# A minibinder against a DUF503 domain-containing protein

The starting design is a helical minibinder of 92 residues that lays its second and third helices across the strands of its target, a DUF503 domain-containing protein from Geothermobacter hydrogeniphilus.

Target sequence: MPVAAASATARSEGWGMIVGILRLELLLHGPQSLKEKRGLLKKLIARLRNRFPISIAEVDHQDCWQRAGLGIVVVGVESAPIERLADRLEEEIAHSGLAETGLRHFELLHYSGVDDSGCI

Starting design: HSALAERIREFLAKLGGGAEPEAIAFGIVEILKEAYELGIFSEEEVFELLREFVEEQMRAMSEYREGKISEEEARERVKEAARKIIEKIESR

Predicted complex (target, then binder):
């Protein structure tokens, strides 16, 4: 559970959380209908969700069988592991042969629970 | 600001349309990011709101896996948690 680990870490250390937001555009070559696209995405998303500690869903291009916009959220305490996870996700999608990755938008959001009084 | 209000309106429409919990989470994270950037919430307020949302989502999904609630009931709890955040934004 990606959310559980992040929440527990933030509480125990008193520092804060880093939220990784990844928007991935996928180009799909196989589907010939929205129904076929949804079946492919359901399978791909389930595999990614089981393999990576992420929250993932289709958030754009729902009306287009040739493309999909994925939204991914991951929470942690360090930037580098989140960045590596984003790279690993893209590699896994590419190696699946189900989709090409297109535009990638990645942001790291830093939030602290206690300013000045909670710092190390 | 008009961009945040439009994003909230679109998000609320998706809630009524049966959005998956993970899509709800993505939308809430984006909305809280914008509320922070506009100065509506402090960094500490966003941290607490996100932590509370995350904890409720985890609890709902855990209860679903344990068979204590249905998938629809779990979805409704996540939707309600999201609505509370929106209400706090709109009250500002």
């Amino acid at each position: 559970m990606p959310v559980a680990a992040a929440s527990a870490t933030a509480r125990s250390e008193g520092w804060g959380m880093i939220v990784g937001i990844l928007r991935l555009e996928l180009l799909l070559h196989g589907p010939q209908s929205l129904k076929e696209k949804r079946g492919l995405l359901k399978k791909l998303i389930a595999r990614l969700r089981n393999r990576f500690p992420i929250s993932i869903a289709e958030v754009d291009h729902q009306d287009c069988w040739q493309r999909a916009g994925l939204g991914i959220v991951v929470v942690g305490v360090e930037s580098a592991p989140i960045e590596r996870l984003a790279d690993r996700l893209e590699e896994e999608i590419a190696h699946s042969g189900l989709a090409e990755t297109g535009l990638r938008h990645f942001e790291l959001l830093h939030y602290s629970g206690v300013d000045d009084s909670g710092c190390i | 600001h008009s961009a945040l209000a439009e994003r909230i309106r679109e998000f609320l429409a998706k809630l009524g349309g049966g959005a998956e919990p993970e899509a709800i989470a993505f939308g809430i994270v984006e909305i809280l990011k914008e509320a922070y950037e506009l100065g509506i919430f402090s960094e500490e307020e966003v941290f607490e709101l996100l932590r509370e949302f995350v904890e409720e989502q985890m609890r709902a999904m855990s209860e679903y896996r344990e068979g204590k609630i249905s998938e629809e009931e779990a979805r409704e709890r996540v939707k309600e948690a999201a609505r509370k955040i929106i209400e706090k934004i709109e009250s500002r």

On binder helix 2, Phe26 and Val29 cover target Ile21 and Val73, flanked by salt bridges from Glu22 to target Arg49 and from Lys33 to target Glu107. On binder helix 3, Glu43, Val46, Phe47 and Leu50 gather around target Met17 and Tyr111. All structures are predicted, and every binding outcome is computed from them rather than measured. Each step mutates the best design so far, and only improvements are carried forward.

## Helix 3 and the start of helix 2

The first step makes Phe47→Glu in helix 3, where the ring rests against target Gly16, Met17, Tyr111, Ser112 and Gly113. With this mutation, the binder's predicted affinity falls. Glutamate retains only Met17 and Tyr111, and other contacts disappear, including that of binder Tyr36 with target Tyr111. A carboxylate probably suits this uncharged surface poorly.

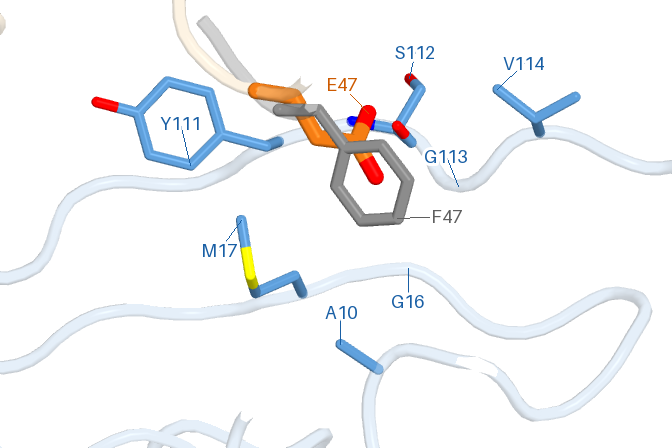
Phe47→Glu, with the old side chain in gray, the new one in orange, and target residues including Met17 and Tyr111 in blue. Dashes in these pictures mark polar contacts in a single prediction; the description keeps to bonds found in a majority of the models.

Arg51→Lys and Gln57→His come together in helix 3, where Arg51 grazes target Arg11 and Met17 and Gln57 has no lasting partner. Predicted affinity following the pair turns out higher, and both are kept. Lys51 brushes target Ser12 and Met17, His57 brushes target Ser55, and binder Phe47 gains contact with target Trp15. These small changes do not clearly explain the gain, and neither mutation can be credited alone.

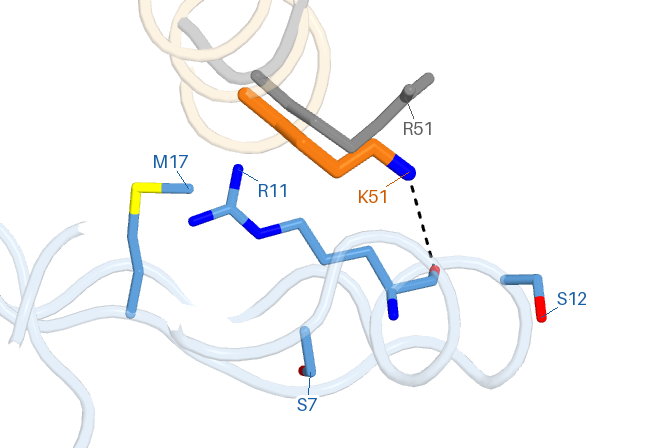
Arg51→Lys near target Arg11, Ser12 and Met17.

Glu22→Asp shortens a helix 2 side chain that pairs with target Arg49 and lies against Ser55 and Ile56. Compared with the best design so far, the variant's modelled affinity is higher, so Asp22 is carried forward. It preserves those contacts and adds hydrogen bonds to target Ser55 and the Ile56 backbone, while binder Glu30 gains a salt bridge to target Arg23. The shorter acid seems to fit this polar site more closely.

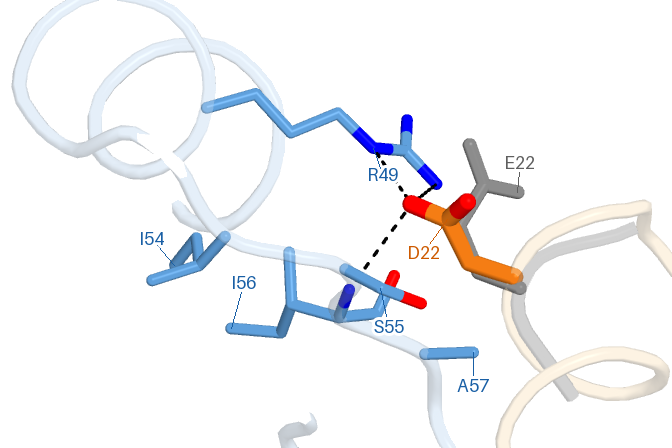
Glu22→Asp beside target Arg49, Ser55 and Ile56.

Phe47→Glu is now tried in the updated design, removing the ring from between target Gly16–Met17 and Tyr111–Gly113. So modified, the binder loses much of its predicted affinity. Glu47 touches target Tyr111 and hydrogen-bonds to the Ser112 backbone, but binder Tyr36 again leaves target Tyr111. The new bond apparently cannot repay the lost nonpolar packing.

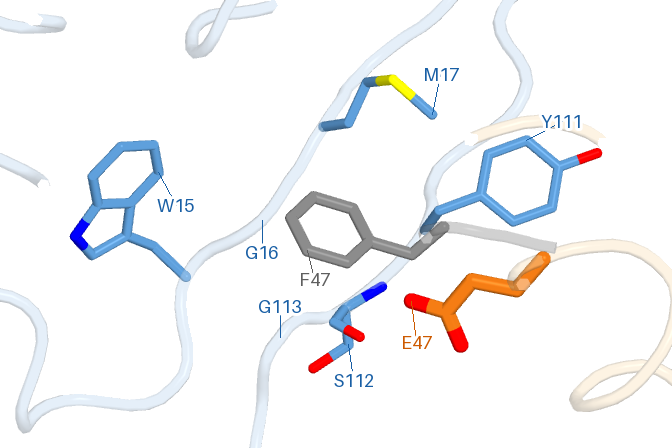
Phe47→Glu among target Trp15, Met17, Tyr111 and Ser112.

Phe47→Ile offers the same target patch a smaller, branched hydrocarbon. Computed affinity after this mutation turns out lower. Isoleucine reaches target Trp15, Met17 and Tyr111 but misses Gly16, Ser112 and Gly113, which suggests that the site rewards a broad, flat shape as well as hydrophobicity.

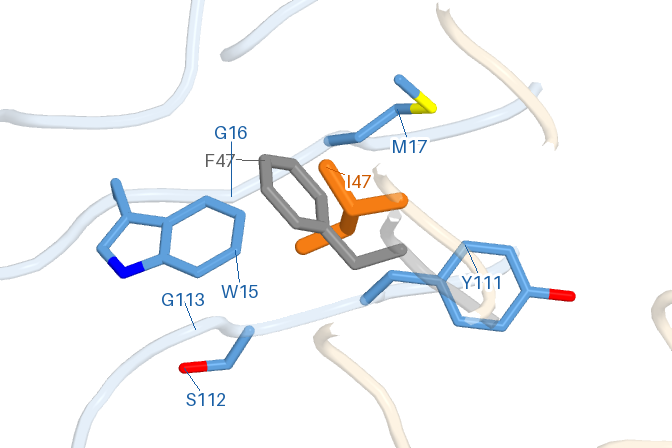
Phe47→Ile near target Trp15, Gly16, Met17 and Tyr111.

## The Arg49 and Tyr111 sides of the target

The next step combines Asp22→Ala with Glu44→Asp. Binder Asp22 bonds to target Arg49, Ser55 and Ile56, while Glu44, in helix 3, lies against the similarly charged target Asp115. The variant's predicted affinity is far lower than that of the best design so far. The binder cannot be placed reliably, so no new contacts can be described. Losing the polar network of Asp22 is a plausible cause, though the two mutations are not separated.

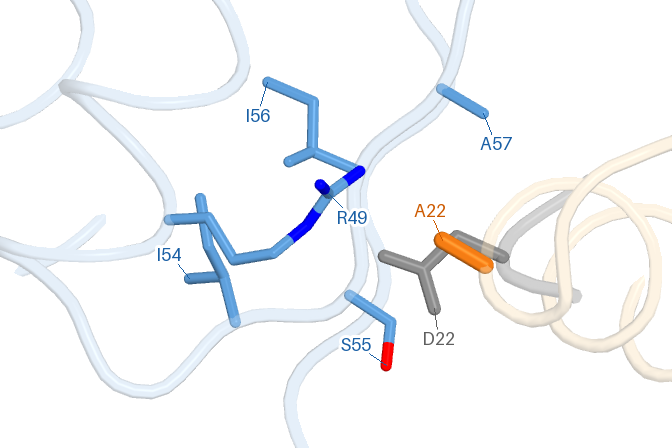
Asp22→Ala with target Arg49, Ser55 and Ile56.

Ala23→Val enlarges a helix 2 residue that only skims target Ala57. Through this mutation, expected affinity falls. Valine sits more fully against Ala57, but the salt bridge between binder Glu20 and target Arg49 is lost. The added bulk may disturb the neighbouring polar contacts.

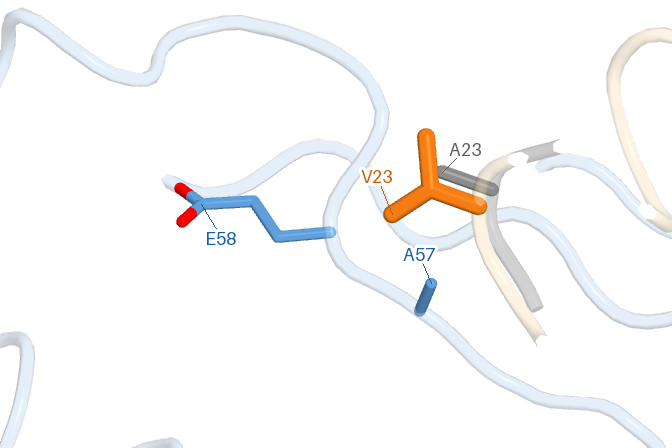
Ala23→Val beside target Ala57 and Glu58.

Phe26→Tyr and Phe47→Arg alter both contacting helices. Binder Phe26 covers target Ile21, Arg23, Val59 and Gly71–Val73, and Phe47 spans the target's Met17 and Tyr111 patch. Modelled affinity following the pair turns out lower. Tyr26 loses target Arg23 and Ile72, Arg47 keeps only target Met17, and the bridge from binder Glu30 to target Arg23 breaks. Both mutations bring polarity to largely nonpolar sites, and either could be responsible.

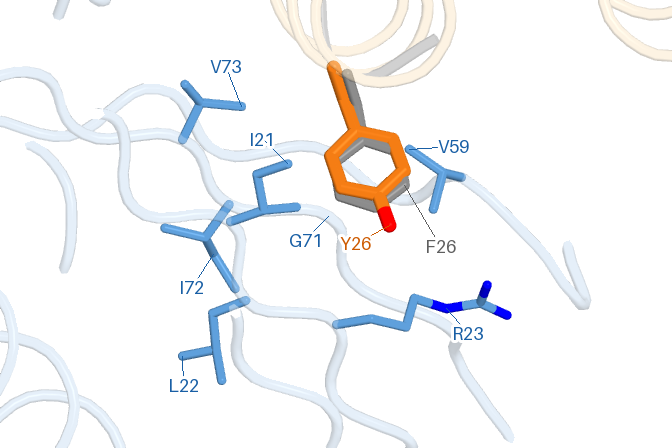
Phe26→Tyr over target Ile21, Arg23, Val59 and Val73.

Glu43→Leu replaces a helix 3 residue that lies along target Tyr111 and Ser112 and hydrogen-bonds to the Ser112 backbone. Relative to the best design so far, predicted affinity is much lower. The binder shifts, Leu43 meets target Leu109 instead, and even distant binder Asp22 loses its hold on target Ile56. Glutamate may therefore help set the alignment of the whole interface.

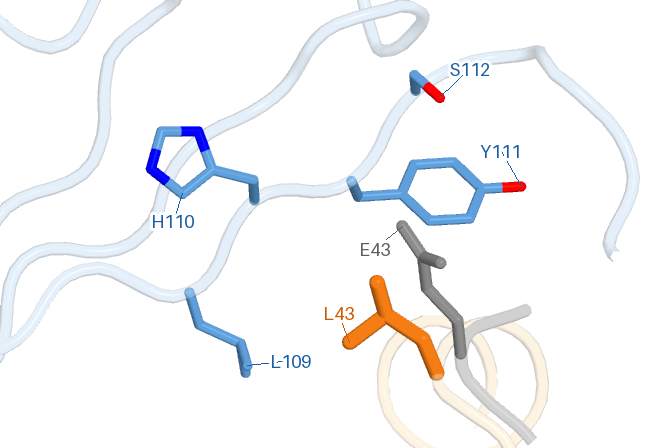
Glu43→Leu near target Leu109, Tyr111 and Ser112.

Lys51→Met changes a helix 3 residue in light contact with target Met17. With the binder modified in this way, computed affinity holds steady, and lysine stays. Methionine makes fuller contact with Met17, but extra packing at this seemingly peripheral position appears to add little.

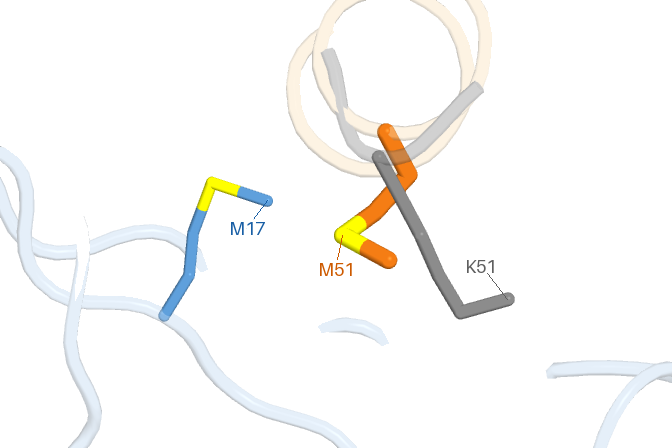
Lys51→Met beside target Met17.

Ala23→Gln, at the edge of target Ala57, is paired with Phe47→Leu, whose original ring covers the target patch around Met17 and Tyr111. Predicted affinity afterwards turns out lower. Gln23 rests on target Ala57 and hydrogen-bonds to the Glu58 backbone, yet binder Glu20 loses target Arg49, as it does with valine. Leu47 falls short of target Ser112 and Gly113. Both losses may contribute.

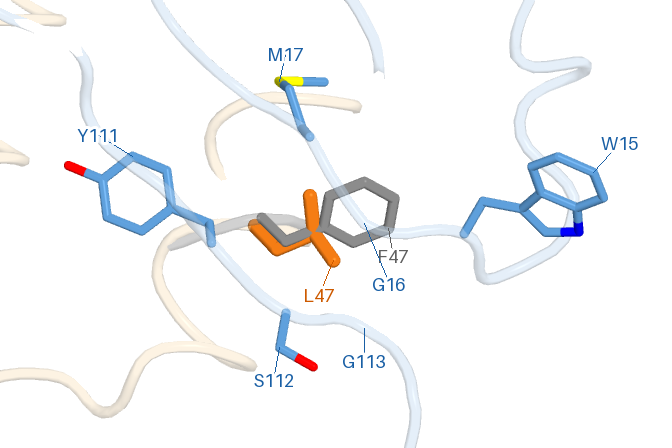
Phe47→Leu among target Gly16, Met17, Tyr111 and Ser112.

Glu20→Leu and Ala25→Pro change a binder loop residue paired with target Arg49 and a helix 2 residue that grazes target Ser55. This variant's expected affinity is far below that of the best design so far. No dependable bound arrangement emerges. Leucine cannot form the salt bridge and proline tends to disrupt helices, so either might unseat this end of the binder.

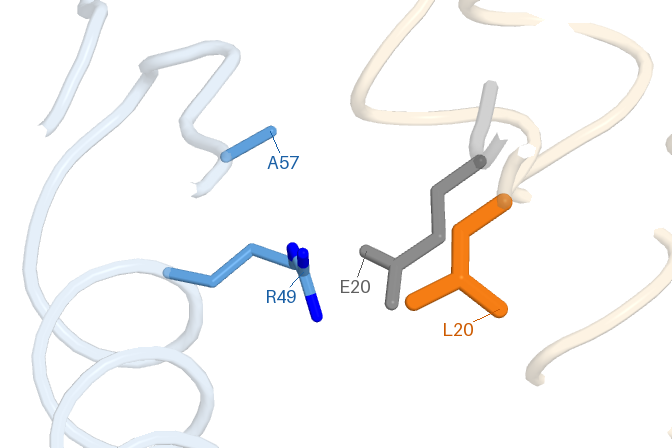
Glu20→Leu with target Arg49 and Ala57.

## Around the target's Tyr111–Asp115 segment, and binder helix 1

Glu43→Gly and Val46→Met alter two helix 3 residues that touch target Tyr111, the former also bonding to the target Ser112 backbone. Through these mutations, predicted affinity falls sharply. Met46 still meets Tyr111, whereas Gly43 scarcely reaches Ser112. The missing glutamate and glycine's weak helix preference are likely causes, although methionine may share the blame.

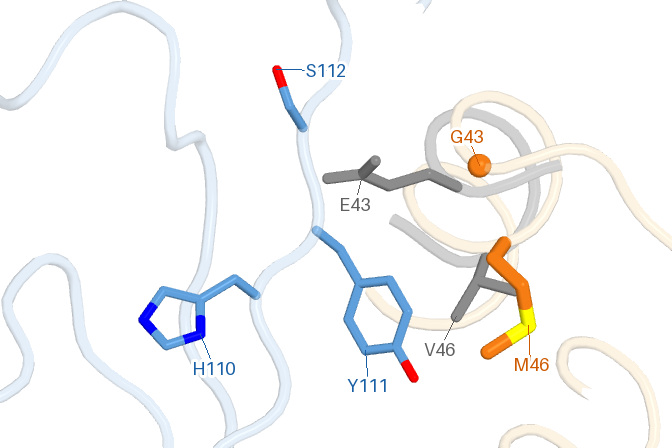
Glu43→Gly and Val46→Met beside target His110, Tyr111 and Ser112.

Glu44→Ser removes the helix 3 carboxylate that lies against target Asp115. Computed affinity following this mutation turns out higher, and Ser44 is retained. Serine nestles against target Gly113 and Val114 and hydrogen-bonds to Asp115 through both its backbone and its side chain. The gain probably comes from exchanging charge repulsion for a small hydrogen-bond donor.

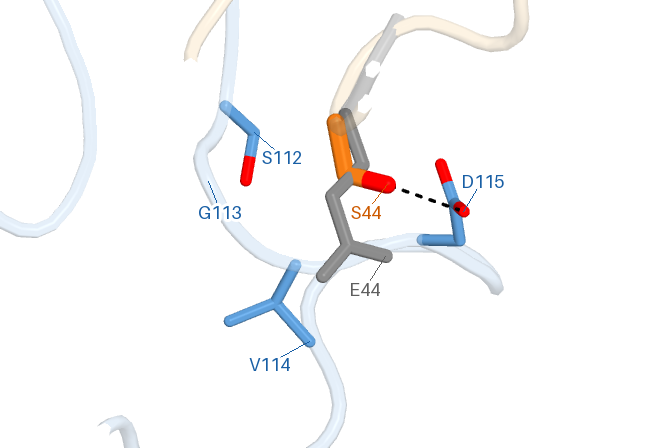
Glu44→Ser beside target Gly113, Val114 and Asp115.

Lys14→Leu is then combined with Phe47→Glu. From helix 1, Lys14 hydrogen-bonds to the backbone of target Val59, while Phe47 still spans target Gly16–Met17 and Tyr111–Gly113. Against the best design so far, modelled affinity is far lower. Leu14 has no lasting contact, Glu47 keeps only target Tyr111, and binder Tyr36 loses that same residue. Glutamate's earlier effect suggests that it could explain the drop, leaving the role of Lys14 uncertain.

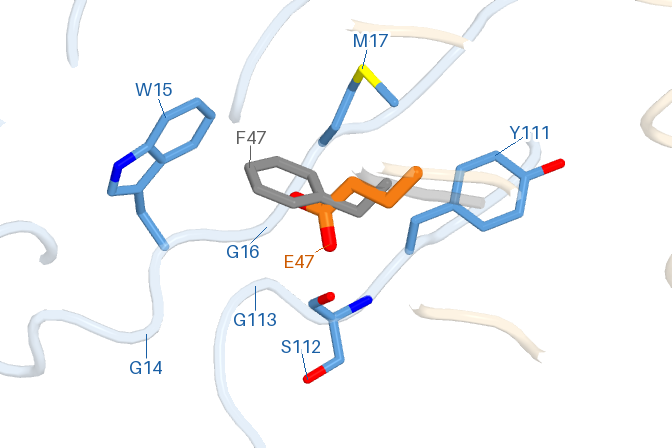
Phe47→Glu near target Gly14, Trp15, Met17 and Tyr111.

Another step applies Phe47→Glu alone, taking the ring off the same patch with binder Lys14 intact. Thus modified, the binder's predicted affinity drops steeply. It shifts on the target, with Glu47 touching target Tyr111, Ser112 and Val114 and bonding to the Ser112 backbone. Contact with target Gly16 and Met17 is lost at this position, so the missing ring again seems sufficient for a large penalty.

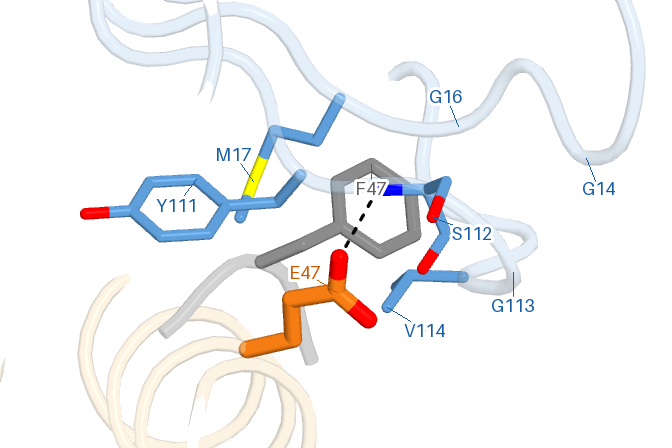
Phe47→Glu among target Met17, Tyr111, Ser112 and Val114.

Glu10→Arg reverses a charge on helix 1, at a position with no regular target partner. Expected affinity after the reversal turns out essentially unchanged, and the mutation is not kept. Arginine finds no partner either, consistent with a position outside the interface.

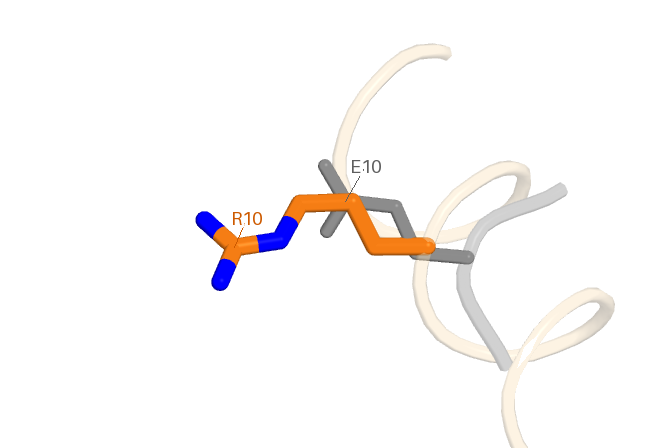
Glu10→Arg, with no target residue close enough to be drawn.

Glu43→Tyr puts an aromatic ring where glutamate contacts target Tyr111 and bonds to the Ser112 backbone. The variant's predicted affinity is much lower than that of the best design so far. Tyrosine hydrogen-bonds to the backbone of target His110, Tyr111 and Ser112, but binder Tyr36 loses target Tyr111 and binder Phe47 loses target Gly16. Hydrogen bonding alone appears insufficient here, and glutamate's shape or charge probably matters too.

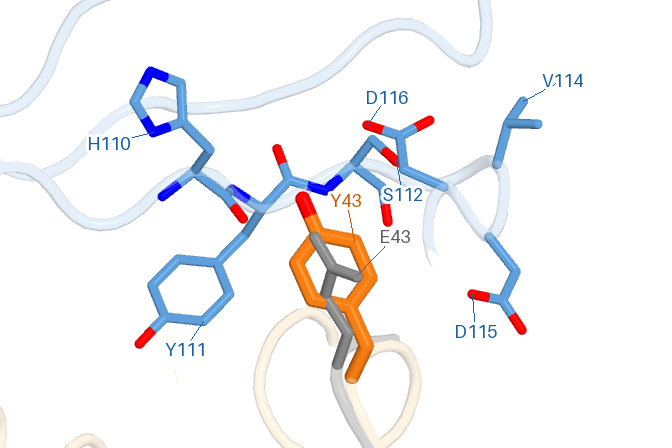
Glu43→Tyr alongside target His110, Tyr111 and Ser112.

Phe47→Leu, now on its own, replaces the ring between target Gly16–Met17 and Tyr111–Gly113. With this mutation, computed affinity falls. Leucine keeps most of the patch but misses target Gly113. Binder Lys51 gains a hydrogen bond to the target Trp15 backbone, while binder Lys14 loses its bond to target Val59. Like isoleucine, leucine seems an incomplete substitute for the flat ring.

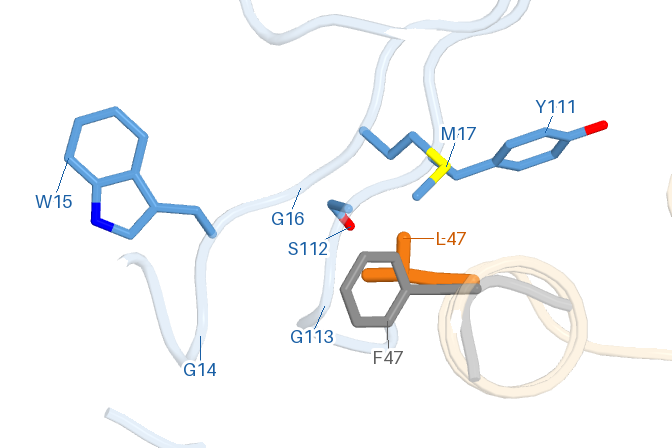
Phe47→Leu near target Gly16, Met17, Tyr111 and Gly113.

## The interface as a whole

The best design overall carries Glu22→Asp, Glu44→Ser, Arg51→Lys and Gln57→His. It is predicted to bind far better than the starting design, and its interface is modelled with confidence.

Final design: HSALAERIREFLAKLGGGAEPDAIAFGIVEILKEAYELGIFSESEVFELLKEFVEEHMRAMSEYREGKISEEEARERVKEAARKIIEKIESR

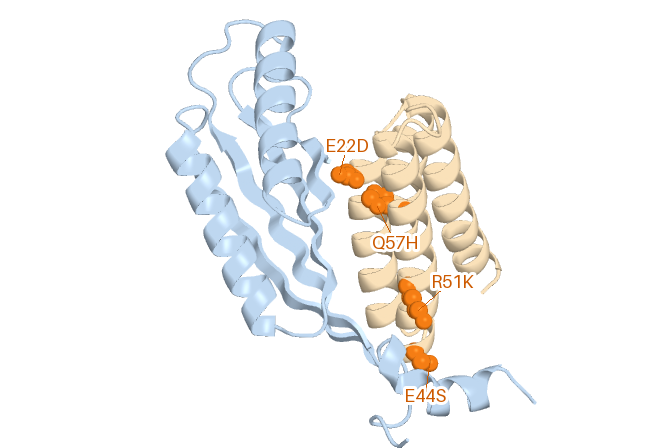
The final complex, with the target in pale blue, the binder in pale orange, and side chains that differ from the start as orange spheres.

The predictions favor a binder with two aromatic anchors. Phe47 covers the target surface around Met17 and Tyr111, supported by binder Tyr36, Val46 and Leu50, and it outperforms both aliphatic replacements and glutamate. Binder Phe26, with Val29, covers target Ile21 and Val73, although it is never varied alone.

Around these anchors, the predictions favor closely fitted polar residues: a short acid at binder position 22 for target Arg49, Ser55 and Ile56, glutamate at 43 for the target Ser112 backbone, and a small, neutral hydrogen-bond donor at 44 for target Asp115. Binder Glu20, Glu30 and Lys33 complement target Arg49, Arg23 and Glu107, respectively, and position 23 fares best as alanine. Binder positions 10 and 51 tolerate the substitutions tried. The models argue against charge at 47, an acid facing target Asp115, added bulk at 23 and, less certainly, proline in helix 2. They also suggest that a new hydrogen bond is a poor trade when it costs established packing.